Side-chain swaps in a minibinder against Imm1

The binder covers a mixed surface on Imm1, an immunity protein from Streptosporangiales: an acidic helix and nearby loops rich in aromatic residues and glycines. It is 93 residues long and meets this surface mainly through its second helix. All structures and binding effects here are computed, and none has been tested by experiment.

Target sequence: MTADKVLGDAIRAVQRDMEATGLPGRLGFAVPDWDDLGYLRVEYQGQYSGSGLRGEEKHEPVTALVLIADLAQEVIAEQEWRTWPTCPEHSLGLHPKRVDQAALWMCEGAGGHPVAAIGELA

Starting binder: GRRAAASRAVESLLEVLQLLRGYRAHRDLARAFKILYYVFEDEERGLSPEERESLEAAYEAAGAIERSDLPISRRARRALRRFRRDLREALAA

A model of the two together, with the target as the first chain:
Amino acid sequence: MTADKVLGDAIRAVQRDMEATGLPGRLGFAVPDWDDLGYLRVEYQGQYSGSGLRGEEKHEPVTALVLIADLAQEVIAEQEWRTWPTCPEHSLGLHPKRVDQAALWMCEGAGGHPVAAIGELA
Amino acid sequence: GRRAAASRAVESLLEVLQLLRGYRAHRDLARAFKILYYVFEDEERGLSPEERESLEAAYEAAGAIERSDLPISRRARRALRRFRRDLREALAA
């Protein structure tokens, strides 16, 4: 699977979760002209994730999902001044994590539990 | 408690990021902002070693920006000093 398809599928999955939860706006990818290392970043509302995409993560779908979700959270937190997404049970911010072969939104409340696969928030 | 300290650190970092908006995203500050929102909101959750390292990196980055020759305002420099103080308190809590 190409890096473009892997990244595209990942950002669309996070975008679906934004829409499902009522968060406005669109995610995109950009390389800011001030970034000397040229890392691709998640862009939201004209701002960029502080971290960039690295190495071989771009070629593996589960890794890409976790990374893109994490980068989206960086820029969303900065632009919206809130956690997103949140656990419906605990009202805590969710953490994108790989669990086996799945990319999940994990809540760390009550000793930790999955909430949904990334891209499948209701 | 830790939640109150984190709240102050989040507020001061928001001011820093707003006042530096015209420059560029700073990796360590953006990562710290996320950590402060997500980790410190649960007072009973500790920081992982990786999260603590990231917050320490943000502390160092804020200091470096404060001391830099970048054409940032006096208000931005005060905000950076305030953030460093609040972050140190949050790390100690």

Each step is compared with the current lead, the best design so far, and only steps that improve on it are carried forward.

Does L to K at position 14 do anything to binding? Yes, it is predicted to strengthen it, giving a new lead. Both side chains rest against target W81 from the binder's first helix, and binder R21 gains a contact with target Q47. Lysine may suit this spot because its carbon chain can lie along the ring while its charged tip stays in water.

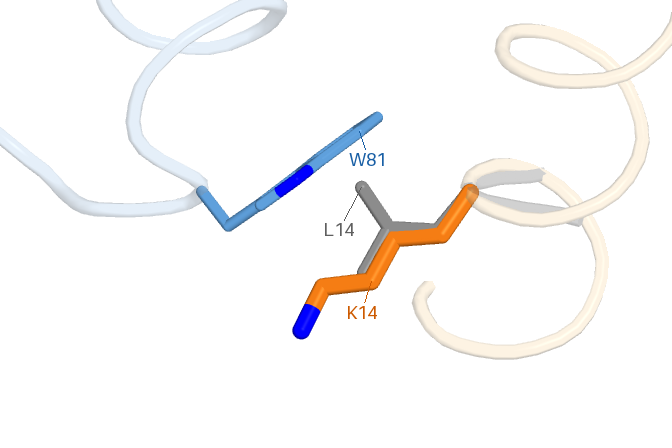
L to K at position 14 beside target W81, with the old side chain gray, the new one orange and the target blue. Dashes in these pictures mark polar contacts in a single prediction; some don't hold up in repeat predictions, and the text doesn't count them.

What does R to P at position 24 do to the strength of the complex? Nothing notable is predicted, so the lead stands. Proline keeps arginine's contact with target W34, though binder R21 and A25 lose their contacts. The position is at the start of the second helix, where proline is often tolerated.

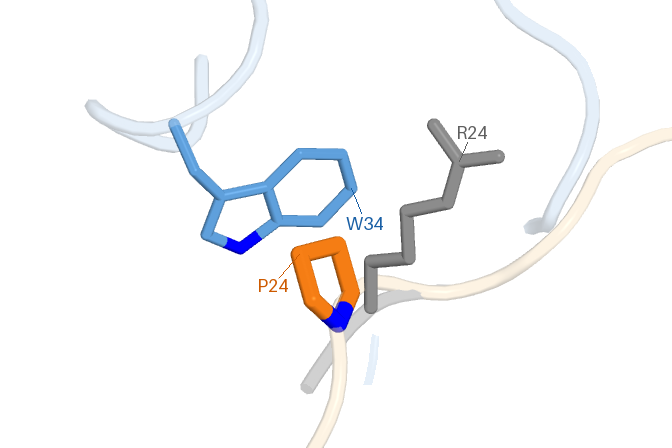
R to P at position 24 beside target W34.

Consider K to N at position 34. Does it raise, lower or preserve binding? It sharply lowers predicted binding and is dropped. This second-helix lysine forms a salt bridge with target D70 and a hydrogen bond with target Q73. The variant has no reliable bound structure, plausibly because asparagine lacks both the charge and the reach.

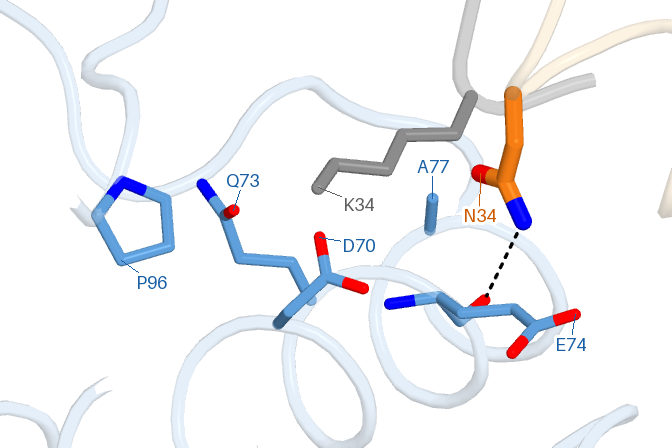
K to N at position 34 near target D70, Q73 and E74.

Does F to I at position 33 change binding at all? Not really: it is predicted to be neutral and is not kept. Phenylalanine lies against target A77, E78 and W81, whereas isoleucine reaches only W81. Binder A30 gains a contact and binder R21 loses one. A smaller hydrophobic group seems sufficient.

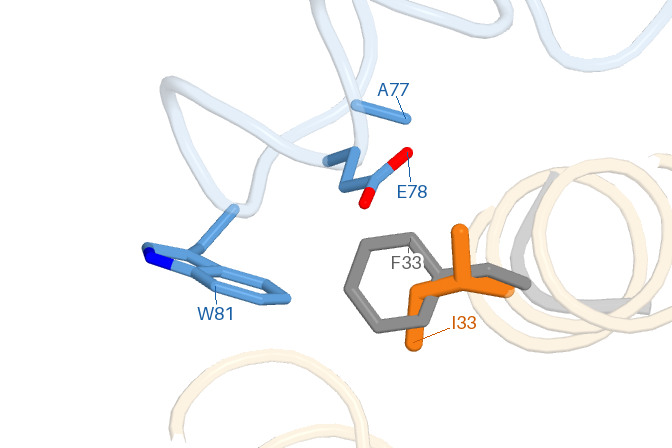
F to I at position 33 near target A77, E78 and W81.

What does R to K at position 31 do to the complex? Its computed strength hardly changes, so arginine stays. In this lead's model, arginine only grazes target S51, D70 and E74, and lysine grazes S51 and E74. Keeping a positive charge near the acidic helix may be what matters.

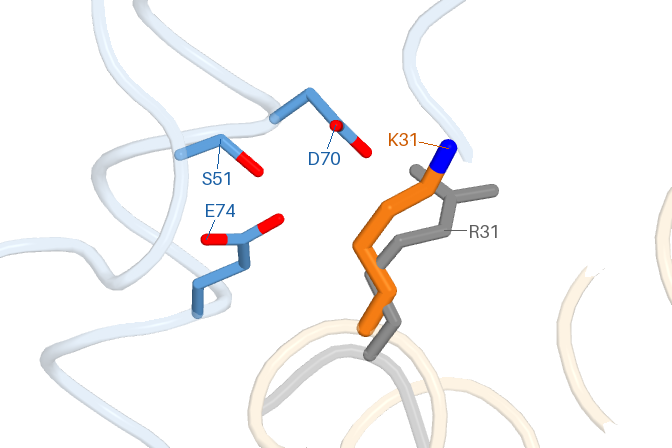
R to K at position 31 near target S51, D70 and E74.

Consider R to H at position 27, F to D at position 33 and R to E at position 45. Does binding rise, fall or hold? It is predicted to fall steeply, and all are discarded. In the lead, these positions meet target G50 and S51, the target's W81 patch and target E108, respectively. The variant cannot be placed with confidence. Burying an acid or facing E108 with a like charge could hurt, but the swaps are not separated.

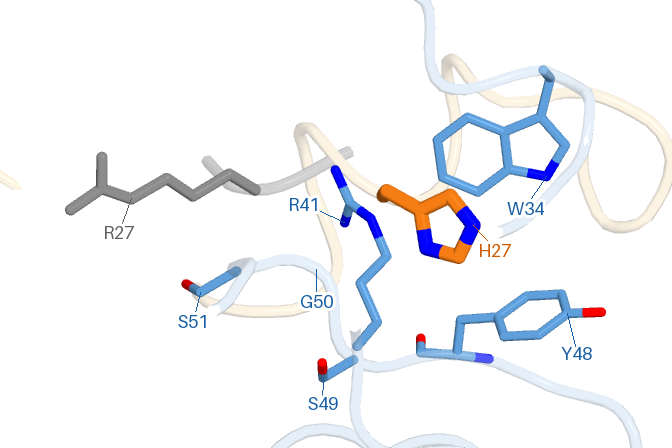
R to H at position 27, overlaid on the earlier pose, near target W34, G50 and S51.

Does Y to D at position 37 affect binding? Yes, the model weakens it greatly, so the lead is unchanged. Tyrosine leans on target W81 and R82 and hydrogen-bonds to the W81 backbone. No dependable complex emerges with aspartate, which is probably too short and too costly to strip of water here.

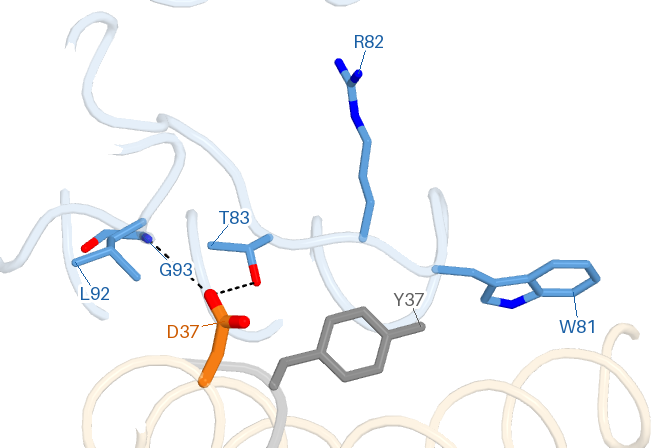
Y to D at position 37 near target W81, R82 and T83.

What does K to Y at position 34 do to the strength of the complex? It is expected to weaken it severely and is rejected. The variant's placement is uncertain, but tyrosine cannot replace the salt bridge to target D70. Together with the asparagine result, this suggests a need for positive charge.

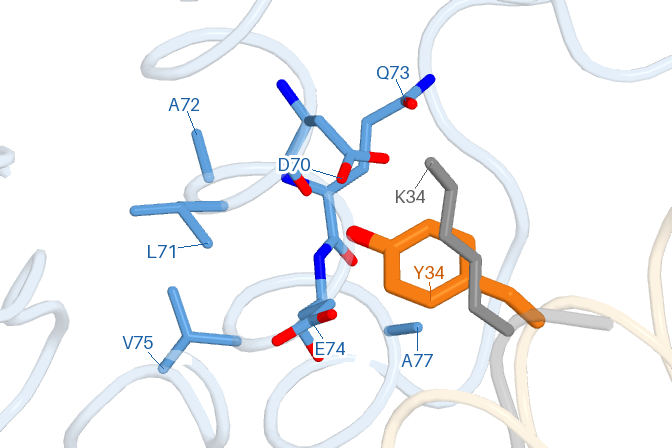
K to Y at position 34, overlaid on the earlier pose, near target D70, Q73 and E74.

Take Q to L at position 18, Y to Q at position 37 and Y to T at position 38. Do they raise, lower or preserve binding? They lower predicted binding drastically and are set aside. Binder Q18 and Y37 contact target W81, while binder Y38 covers target T83, G93 and H95 and hydrogen-bonds to target Q73 and the W84 backbone. No convincing fit remains. Losing both rings may strip away too much packing, though no single swap can be blamed.

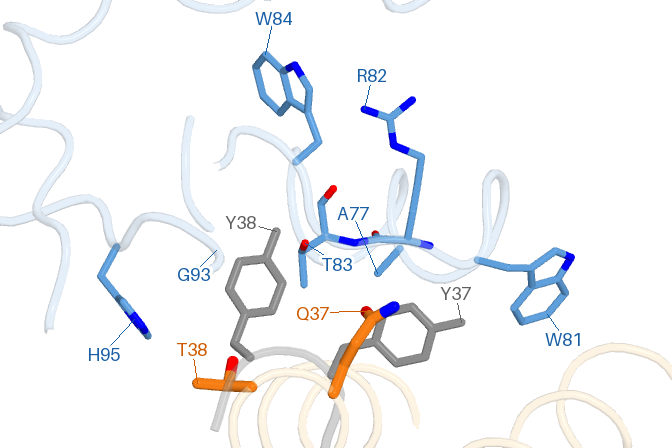
Y to Q at position 37 and Y to T at position 38, overlaid on the earlier pose, near target W81, T83 and H95.

Does R to Y at position 27 do anything to binding? Yes, predicted binding strengthens, and this becomes the current lead. Arginine touches target G50 and S51 but sits near the like charge of target R54. Tyrosine nestles against target W34, Y48 and G50 and hydrogen-bonds to target Q47, while binder R21 and H26 gain polar contacts with target E78. Aromatic packing and relief of repulsion probably both help.

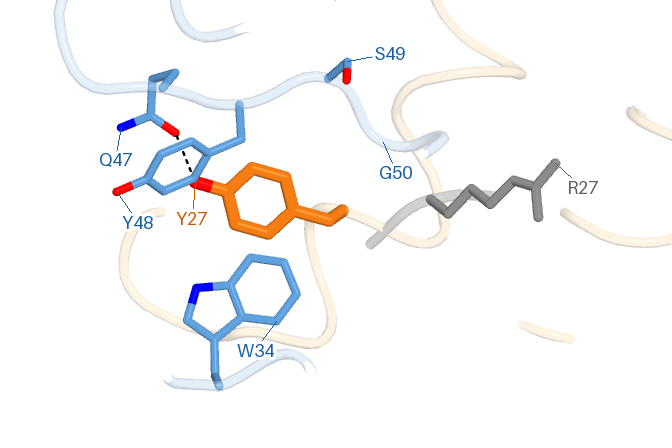
R to Y at position 27, with the old binder overlaid on the new pose, near target W34, Q47 and Y48.

What do L to N at position 17, R to N at position 31 and K to H at position 34 do to the complex? They are predicted to weaken it greatly and are dropped. In the lead, binder L17 touches target E78, binder R31 pairs with target D70 and E74, and binder K34 also pairs with D70. The variant has no trustworthy placement. Lost charge pairing is a plausible cause, but each swap's share is unknown.

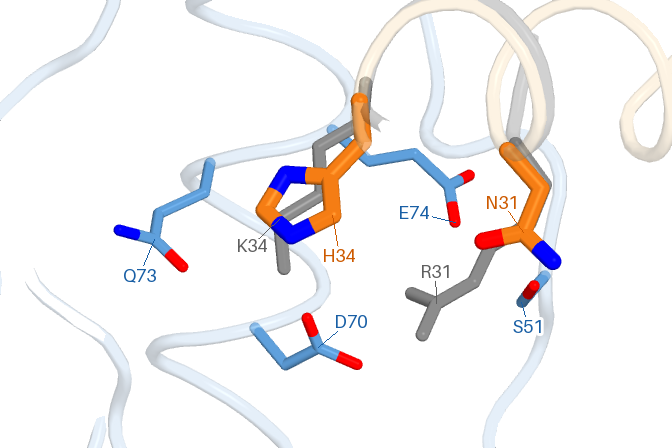
R to N at position 31 and K to H at position 34, overlaid on the earlier pose, near target D70, Q73 and E74.

Consider Y to L at position 37. Does it raise, lower or preserve binding? It raises modeled binding and joins the lead. Leucine stays against target R82 and T83 but gives up tyrosine's packing and hydrogen bond with target W81, and binder R21 loses its salt bridge. These contacts do not explain the gain, although the contrast with aspartate suggests a preference for hydrophobic bulk.

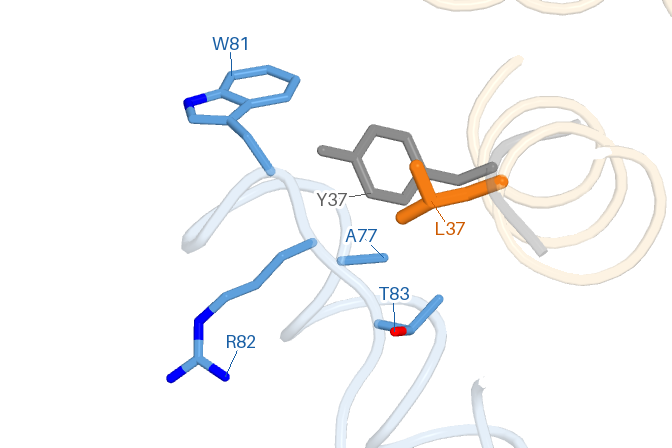
Y to L at position 37 near target W81, R82 and T83.

Do A to T at position 30, F to R at position 40 and E to P at position 43 alter binding? Yes, they are predicted to strengthen it, and all are carried forward. Alanine simply touches target E74, whereas threonine hydrogen-bonds to it and to the target's G50 backbone and rests against target E78. Binder R21 regains its salt bridge as other contacts shift. Positions 40 and 43 make no lasting target contact before or after, but could affect the binder's shape, so the credit belongs to the set.

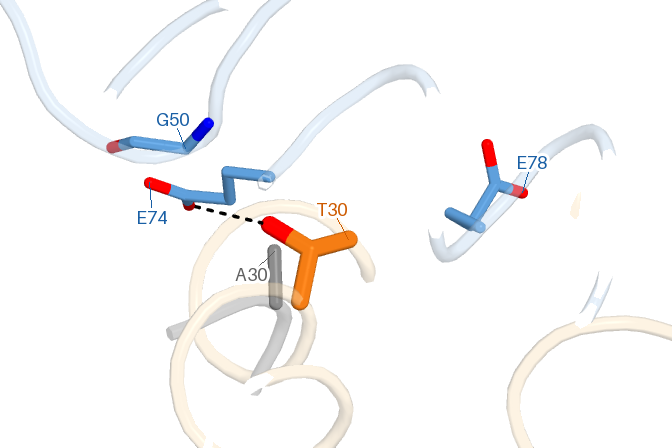
A to T at position 30 near target G50, E74 and E78.

What do K to V at position 14, R to M at position 31 and Y to S at position 38 do to the complex? Its computed strength drops steeply, so the lead stands. The original residues engage target W81, the target's D70 and E74, and its patch around H95, respectively. No reliable arrangement is found for the variant, perhaps because charge and packing are lost together.

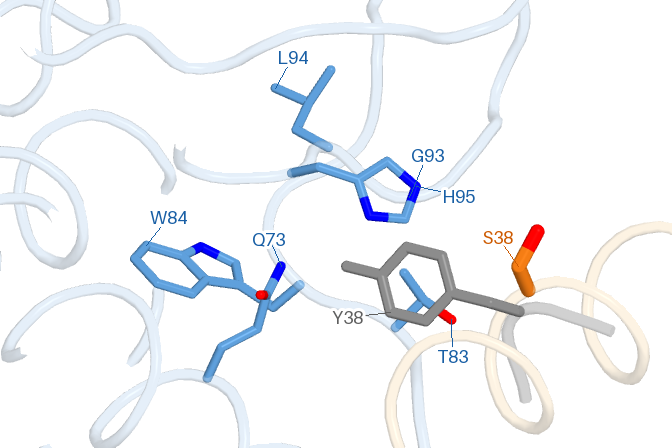
Y to S at position 38 near target Q73, T83 and H95.

Take Q to R at position 18, V to N at position 39 and E to Q at position 41. Does binding rise, fall or hold? It is predicted to hold, and none is kept. Position 18 still touches target W81, and position 39 still lacks a steady partner. Glutamine at 41 retains glutamate's contacts with target T83, L92 and G93, hydrogen bonds included, suggesting that the charge is dispensable.

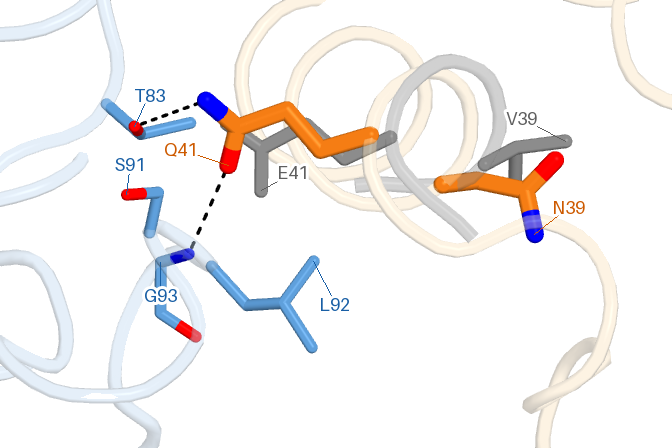
E to Q at position 41 and V to N at position 39, with target T83, L92 and G93.

Does F to I at position 33 make a difference in the current lead? Not really: predicted binding is again similar, so phenylalanine stays. Isoleucine keeps the contacts with target A77 and W81 and adds target E78. Gains and losses elsewhere around those residues appear to balance.

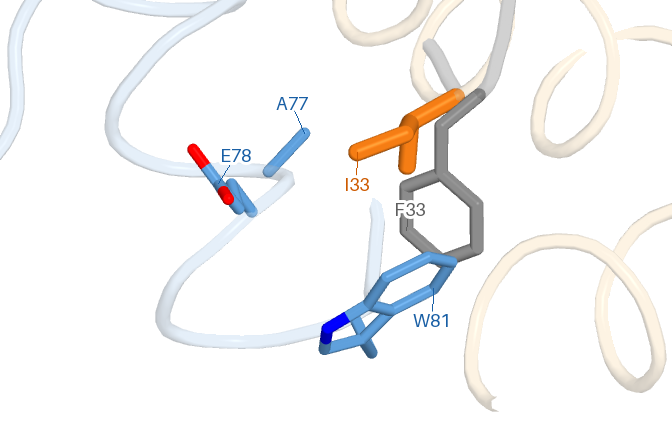
F to I at position 33 beside target A77, E78 and W81.

The best design overall carries K14, Y27, T30, L37, R40 and P43, and is predicted to bind far better than the start.

Final binder: GRRAAASRAVESLKEVLQLLRGYRAHYDLTRAFKILLYVREDPERGLSPEERESLEAAYEAAGAIERSDLPISRRARRALRRFRRDLREALAA

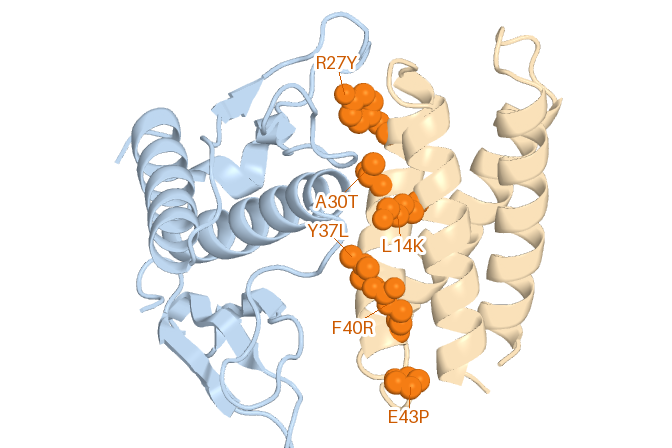
The final complex, with the target pale blue, the binder pale orange and side chains that differ from the start as orange spheres.

The predictions favor long, positive side chains at binder positions 31 and 34, facing target D70 and E74, with the clearest evidence for lysine at 34. They also favor tyrosine at 27 against target W34 and Y48, phenylalanine or isoleucine at 33, leucine at 37, and lysine over leucine at 14 beside target W81. Threonine at 30, tyrosine at 38, a hydrogen-bonding side chain at 41 and arginine at 45 round out the modeled interface, though these are varied only in combinations. The swaps to avoid are those that remove the positive charge at 34 or put an acid at 37 and, less certainly, those that shrink 38 or put an acid at 33 or 45.